A binder for this site on the carrier domain-containing protein from Alphaproteobacteria has to cover exposed, mostly helical hydrophobic surface while accommodating the acidic side chains and serines that border it. Variants of a nanobody were ranked against this surface, each made from the best design so far and compared with it. All interfaces were computer models, and the effects on binding were calculated from them rather than measured.

Target sequence: MRSYAKQIRWSLMVEISDIRDVLKSLESLKGVVDTLSDDDDLFEKGLDSFGSVQLMLALEERFDIEFPDSALGRRSFSTIRIIRDTVAGLRQQEAA

Starting nanobody sequence: EVQLVESGGGVVQPGGSLRLSCAASGFSILRYLMYWYRQAAGIERELIASIDVLGFTEYVDSVKGRFTISRDNSENTMYLQMNSLRAEDTGLYYCAAANYRNFYKPGAKLDYWGQGTLVTVSS

Predicted starting complex, target first:
């Protein structure tokens, strides 16, 4: 039983590298992801209106989540770290 | 059922201001990209302003600094504040909406259109 509960938690974990993989797929941040810190403001680094919608959809598809109304704001997508924390929280809520 | 209804159009002098409203019913604008278009006589309808689900706005150059698009999710309404109006701003103003999930599909089109509200800028 211990192993099963840990396997569920591992499958729900979201790593910084997972978020970076999604960002590399976006046209608006193409070529700059490797230079970003986890706390850089993505909008200052080139994420625009079109890219922000693409990012939101790519995250929903990759992690099989749907952003709730409360998460639909610029802050939720402002840094790699915030994105990771937001997605991880949503995955944990859905598993509950 | 689903509707977008524009209001606030009228006759105004050059240099004047108007505030247009686009009230939505039958759906929540929260998950919709929202747009203002205008159409002058003899000209194709043109996109002039947009606001996405995260609140980012974009404008065509001819209205930048004069027009401001905004949304109020609690009123389920989008607005266009138009300042420093010019004769060339005269036209029929439409609001339109597209669900953000349809944004990526090939041949994407706007889901809903209003009937339009007339703005006339004349001395």
């Amino acid at each position: 039983m211990r192993s099963y509960a840990k396997q569920i938690r591992w499958s729900l974990m979201v790593e910084i590298s997972d978020i970076r993989d999604v960002l590399k797929s976006l046209e608006s941040l193409k070529g700059v992801v490797d230079t970003l810190s986890d706390d850089d403001d993505l909008f200052e680094k080139g994420l625009d209106s079109f890219g922000s919608v693409q990012l939101m959809l790519a995250l929903e598809e990759r992690f099989d989540i749907e952003f709730p109304d409360s998460a639909l704001g610029r802050r939720s997508f402002s840094t790699i770290r915030i994105i990771r924390d937001t997605v991880a929280g949503l995955r944990q809520q859905e598993a509950a | 059922e689903v509707q977008l209804v524009e209001s606030g159009g009228g006759v105004v002098q050059p240099g004047g201001s108007l505030r247009l409203s686009c009230a939505a019913s039958g759906f929540s604008i929260l998950r919709y990209l929202m747009y203002w278009y205008r159409q002058a006589a003899g000209i194709e309808r043109e996109l002039i302003a947009s606001i996405d689900v995260l609140g980012f706005t974009e404008y065509v150059d001819s209205v930048k600094g004069r027009f401001t698009i905004s949304r109020d999710n609690s009123e389920n309404t989008m607005y266009l504040q138009m300042n420093s109006l010019r004769a060339e701003d005269t036209g029929l103003y439409y609001c339109a909406a597209a669900n953000y999930r349809n944004f990526y599909k090939p041949g994407a089109k706007l889901d809903y259109w209003g009937q339009g509200t007339l703005v006339t800028v004349s001395s």

Residues were numbered sequentially along each chain, without an antibody numbering scheme. In the starting model, all three binding loops reached the target. CDR1 met target Asp69 and Leu72, CDR2 lay between target Phe43, Ser49 and Phe77, and CDR3 followed the target helix from Phe50 to Glu60.

The first design carried L54Q in CDR2 and ranked worse than the start. Binder Leu54 had rested against target Leu72, Gly73 and Phe77, whereas the glutamine variant could not be placed reliably. A polar amide was probably a poor match for these nonpolar neighbours.

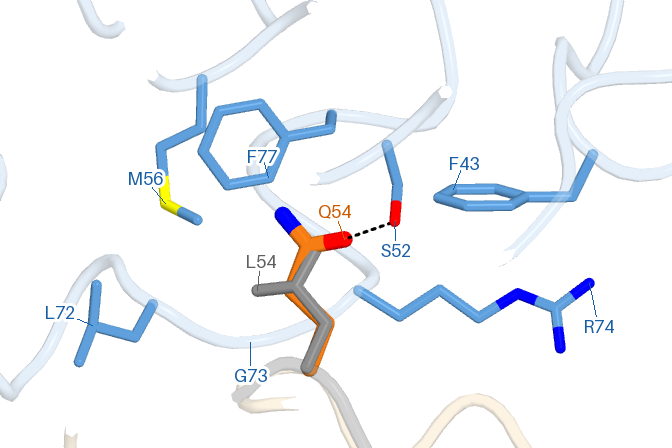
L54Q with the old side chain in gray, the new one in orange, and target residues including Leu72, Gly73 and Phe77 in blue. These views use one predicted model apiece and draw its polar contacts as dashes; only those that persist from model to model count as bonds in the text.

Combining L30V in CDR1 with F103Y in CDR3 was predicted to be neutral. Valine kept the contacts of binder Leu30 with target Asp69 and Leu72. Tyrosine lost those of Phe103 with target Phe50 and Val53, while binder Phe56 picked up target Asp48. Neither change was retained.

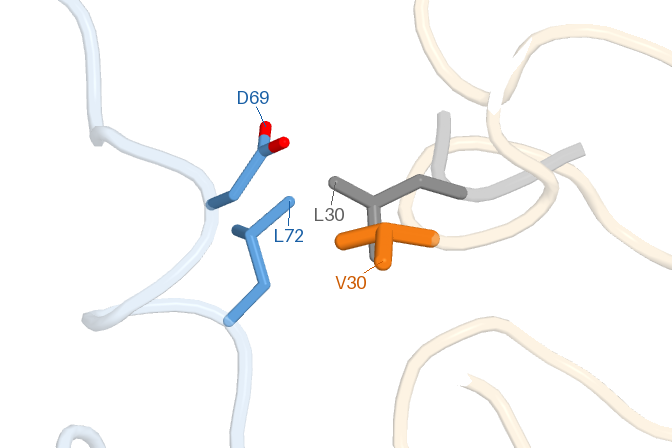
L30V beside target Asp69 and Leu72.

With F103L alone, predicted binding was essentially unchanged. The leucine made no consistent contact where the ring had touched target Phe50 and Val53, suggesting that this packing contributed little. The start remained the best design so far.

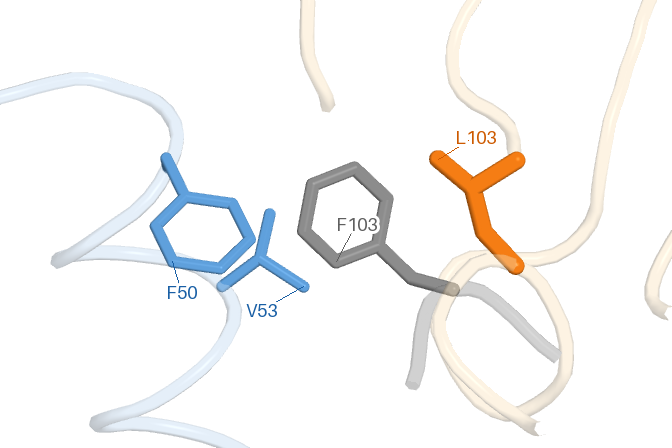
F103L with target Phe50 and Val53.

The CDR3 change Y104F was predicted to be tolerated, ranking about level with the start. Removing the hydroxyl cost hydrogen bonds to the backbone of target Val53 and Gln54, but the ring still lay against both residues and Leu57, and now reached target Phe50. Loss and gain may have cancelled, and the design was not adopted.

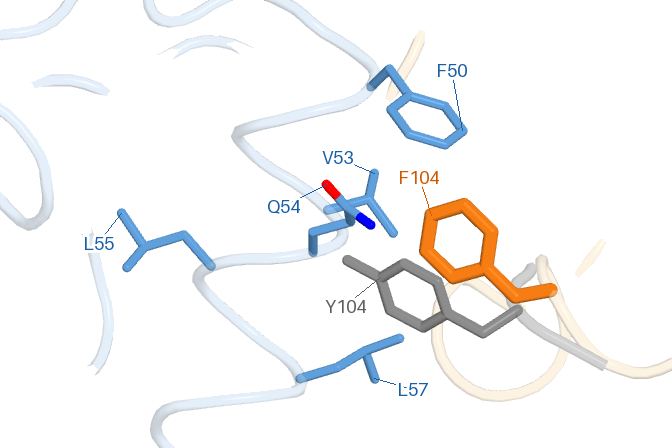
Y104F among target Phe50, Val53, Gln54 and Leu57.

Predicted binding was much weaker with Y100R. Binder Tyr100 had covered target Val53, Met56 and Leu57 and formed a hydrogen bond to Glu60. No dependable binding arrangement emerged with arginine. Although it could in principle pair with the glutamate, its flexible, charged side chain apparently could not replace a ring on the hydrophobic face of the helix.

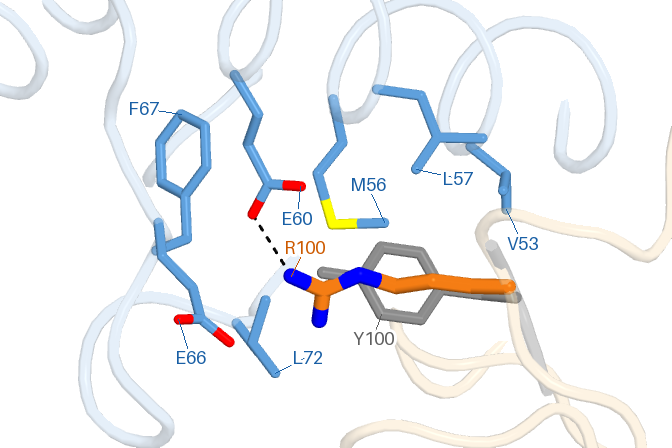
Y100R near target Val53, Met56, Leu57 and Glu60.

At the same position, Y100I reduced predicted binding. Isoleucine retained only target Val53, giving up Met56, Leu57 and the hydrogen bond to Glu60, although binder Leu54 gained a contact with target Ser52. Hydrophobic character alone thus seemed insufficient without the reach and polar tip of tyrosine.

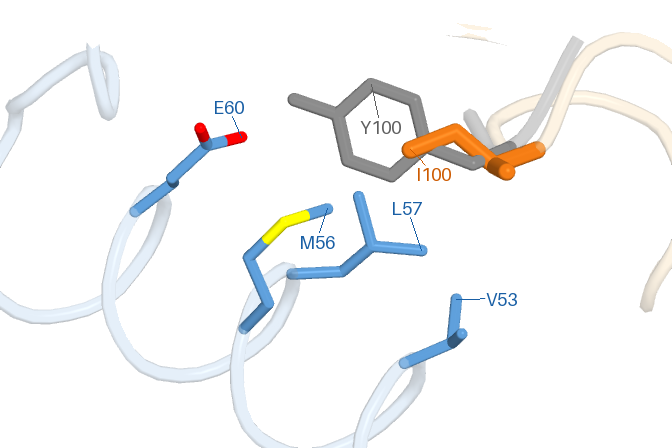
Y100I with target Val53, Met56, Leu57 and Glu60.

The design pairing L30I with Y104F ranked better, and both changes were carried forward. Ile30 touched target Asp69 but no longer Leu72, and Phe104 again traded backbone hydrogen bonds for contact with target Phe50. Elsewhere, binder Val53 reached target Leu72, and binder Tyr100 added packing against target Glu60. Because Y104F alone had been neutral and L30I was never tested alone, the gain could have come from the isoleucine or from the combination.

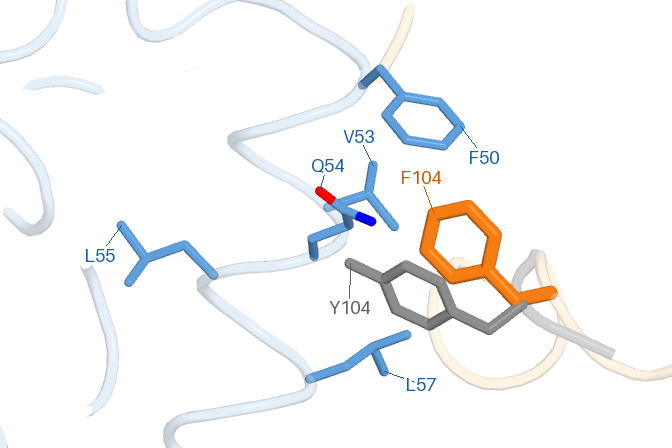
Y104F in the paired design, with target Phe50, Val53, Gln54 and Leu57.

On this background, F56T together with Y100R was predicted to be highly deleterious. Binder Phe56 had contacted target Phe43, Ser49 and Arg74, while Tyr100 had engaged target Met56, Leu57 and Glu60. With both rings removed, the complex could not be modelled with confidence. Y100R had already been very damaging by itself, so the cost of F56T remained unknown.

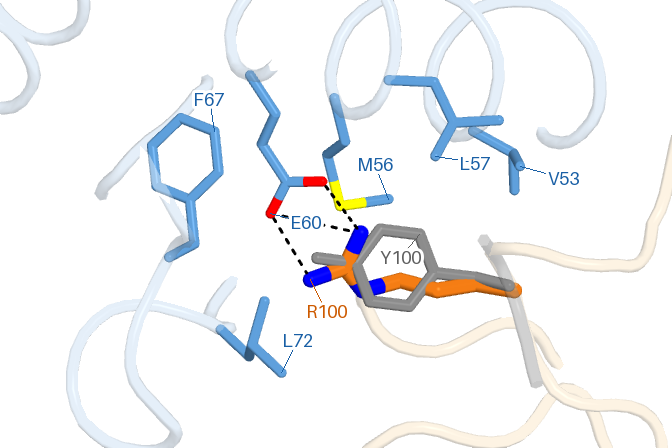
Y100R in the paired design, near target Met56, Leu57, Glu60 and Leu72.

The R101Y design ranked far worse than the best design so far. Binder Arg101 in CDR3 had leaned on target Leu57 and formed a salt bridge with Glu60. Tyrosine kept only the Leu57 contact, and neighbouring Tyr100 lost its packing against Glu60, although binder Leu54 gained target Met56. The penalty might have reflected the missing charge, a bulky ring disturbing the loop, or both.

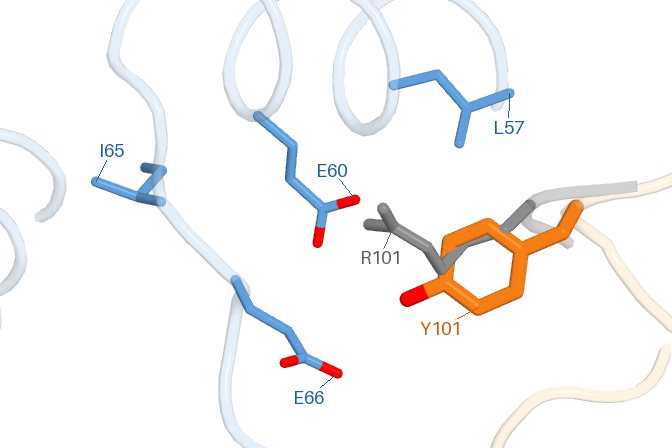
R101Y with target Leu57, Glu60, Ile65 and Glu66.

Introducing R101P and F104I together weakened predicted binding. Proline stayed against target Leu57 but could not form the salt bridge. Ile104 held none of the ring's contacts with target Phe50, Val53, Gln54 and Leu57, and binder Val53 lost target Leu72. Uncovering the helix was a plausible cause, but could not be separated from the effects of proline.

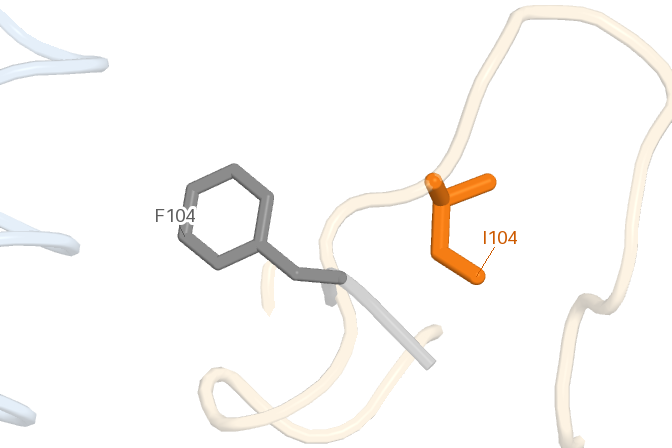
F104I, with the old binder laid onto the new pose and no target residue near enough to draw.

The combination of Y100M and F104W was predicted to be damaging. Met100 touched target Val53 and Met56 but lacked the tyrosine's interactions with Leu57 and Glu60. Trp104, despite its size, reached only target Phe50. Binder Leu54 gained target Met56, while binder Val53 lost target Leu72. Both new side chains appeared to fit the helix less well, although neither was tested alone.

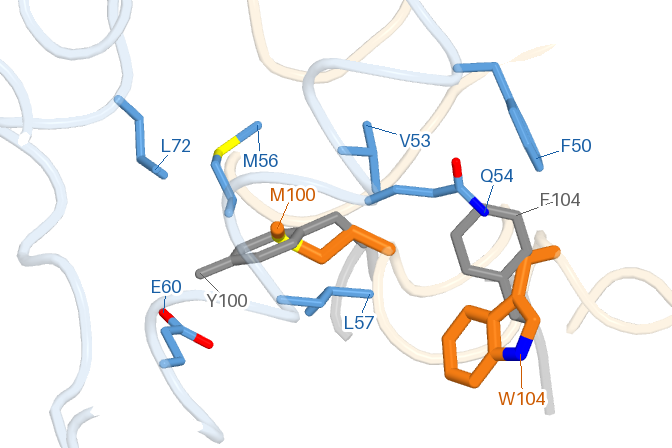
Y100M and F104W with target Phe50, Val53, Met56, Leu57 and Glu60.

With A98L in CDR3, predicted binding improved, and this became the best design so far. Neither alanine nor leucine touched the target consistently, so direct contacts did not explain the result. Binder Tyr100 gained a contact with target Leu72, raising the possibility that the larger side chain supported the loop from within.

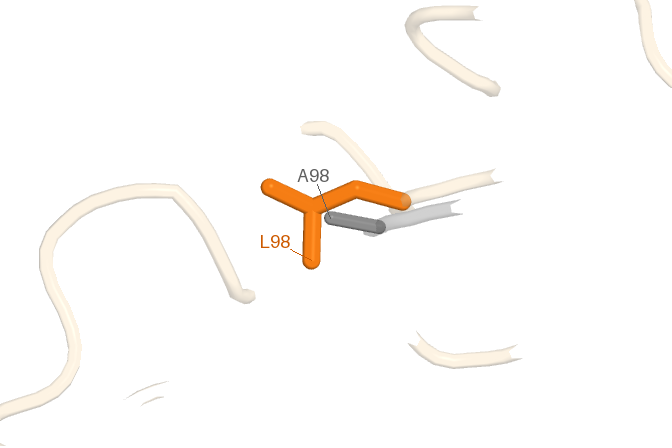
A98L, with no target residue close enough to be shown.

A design with V53Y and E58R, both in CDR2, ranked far worse. Binder Val53 had touched target Leu72, whereas Glu58 had no stable partner on the target. The variant had no reliable placement, leaving the cause uncertain. Tyrosine may have crowded a space suited to valine, or the charge reversal may have been responsible.

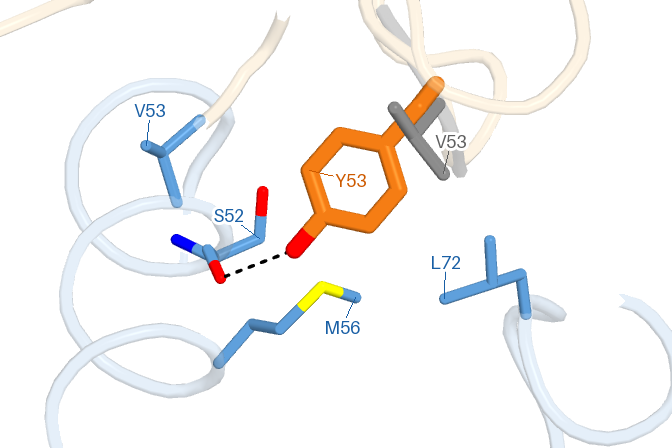
Binder V53Y beside target Ser52, Val53, Met56 and Leu72.

Predicted binding was sharply reduced by L54K. Binder Leu54 had sat among target Phe43, Gly73 and Phe77, with a backbone hydrogen bond to Arg74. Lysine, like glutamine before it, yielded no trustworthy complex. Burying a charge beside two aromatic rings and close to an arginine was probably costly.

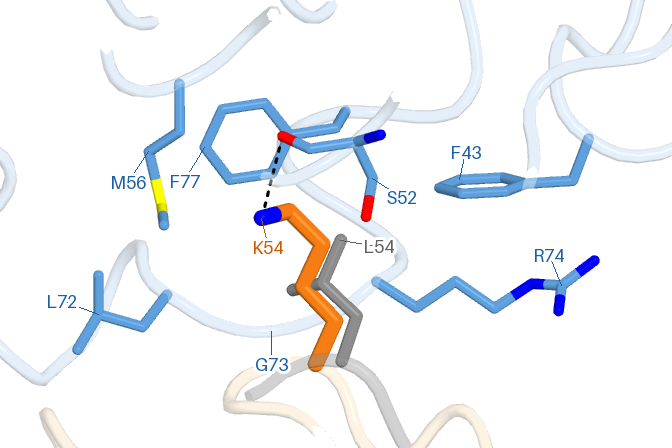
L54K among target Phe43, Met56, Gly73, Arg74 and Phe77.

The CDR2 change D52A was predicted to be beneficial and was carried forward. Binder Asp52 had formed a hydrogen bond to target Ser49, whereas alanine only grazed Ser49 and Ser52. Around it, binder Leu33, Val53 and Leu54 gained contacts with target Val53, Met56 and Ser52, respectively, while binder Leu54 and Phe56 lost their interactions with target Arg74. Removing a partly buried carboxylate may have saved more in desolvation than its hydrogen bond provided, and allowed the surfaces to settle closer.

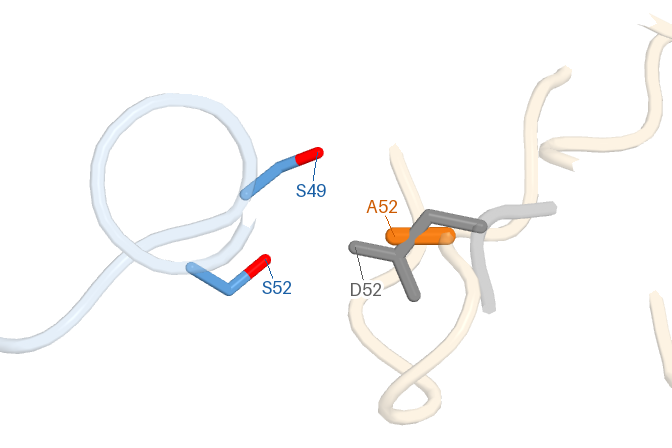
D52A next to target Ser49 and Ser52.

For L54Y, predicted binding was much weaker. Leucine had contacted target Phe43, Ser52, Met56, Gly73 and Phe77. Tyrosine made hydrogen bonds to target Ser52 and the Ser49 backbone and touched Arg74, but lost both phenylalanines. Binder Phe56 also lost target Leu47 and Ser52, and binder Tyr100 lost target Leu72. The larger, more polar side chain seemed not to fit the hydrophobic pocket, and its hydrogen bonds did not compensate.

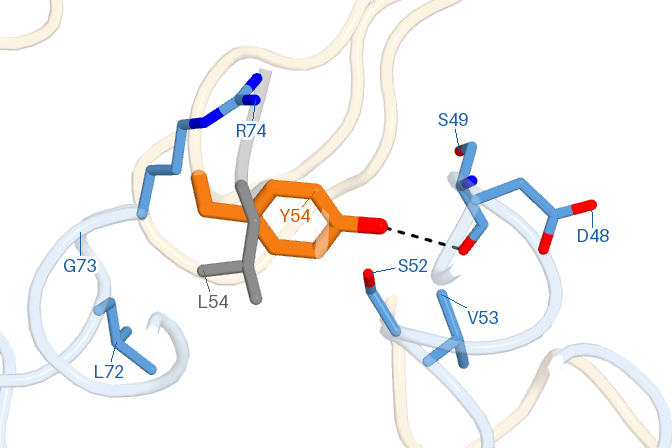
L54Y with target Ser49, Ser52, Gly73 and Arg74.

The R101S change left predicted binding about the same and was not retained. Serine merely brushed target Leu57 and made no salt bridge with Glu60. That ion pair therefore appeared dispensable, at least in this background, which made the tyrosine ring a likelier explanation for the R101Y penalty than the loss of charge.

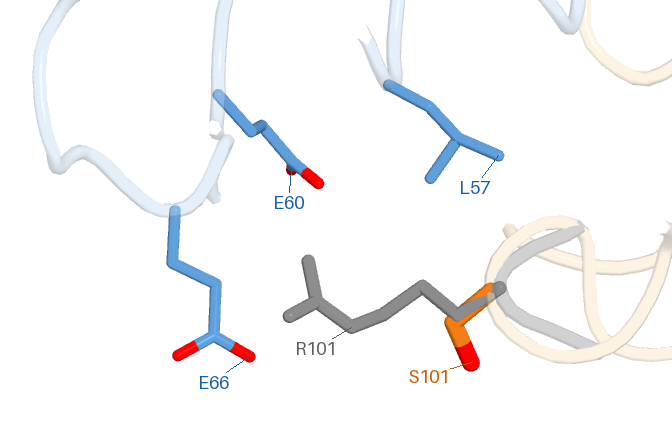
R101S with target Leu57, Glu60 and Glu66.

The best design overall carried L30I, D52A, A98L and Y104F. It ranked far better than the start, and its interface was predicted with confidence.

Final nanobody sequence: EVQLVESGGGVVQPGGSLRLSCAASGFSIIRYLMYWYRQAAGIERELIASIAVLGFTEYVDSVKGRFTISRDNSENTMYLQMNSLRAEDTGLYYCAALNYRNFFKPGAKLDYWGQGTLVTVSS

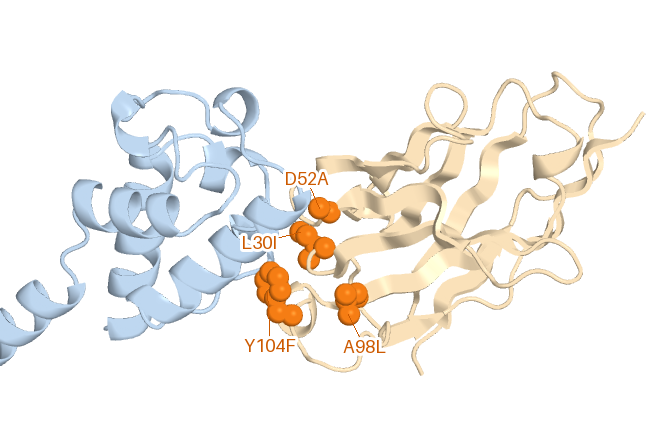
The final complex, with the target in pale blue, the binder in pale orange, and side chains that differ from the start as orange spheres.

Taken together, the predictions favored an interface built on binder Leu54 and Tyr100. Position 54 called for a medium-sized aliphatic side chain against target Phe43, Met56 and Phe77, and position 100 for a ring that covered target Met56 and Leu57 while offering a hydroxyl to Glu60. Phenylalanine or tyrosine at binder position 104 extended this coverage along the helix. Binder Val53 and Phe56 added nonpolar packing and Arg31 paired with target Asp69, although their individual contributions were not isolated.

Around this core, the predictions favored alanine over aspartate at binder position 52, leucine over alanine at 98, and Ile30 in combination with Phe104. Position 103 accepted leucine or tyrosine, and position 101 accepted serine. The changes to avoid were polar, charged or bulky residues at 54, loss of the tyrosine at 100, and a tyrosine ring at 101. Despite the acidic border of the site, well-fitted hydrophobic packing generally appeared to matter more for predicted binding than additional charges or hydrogen bonds.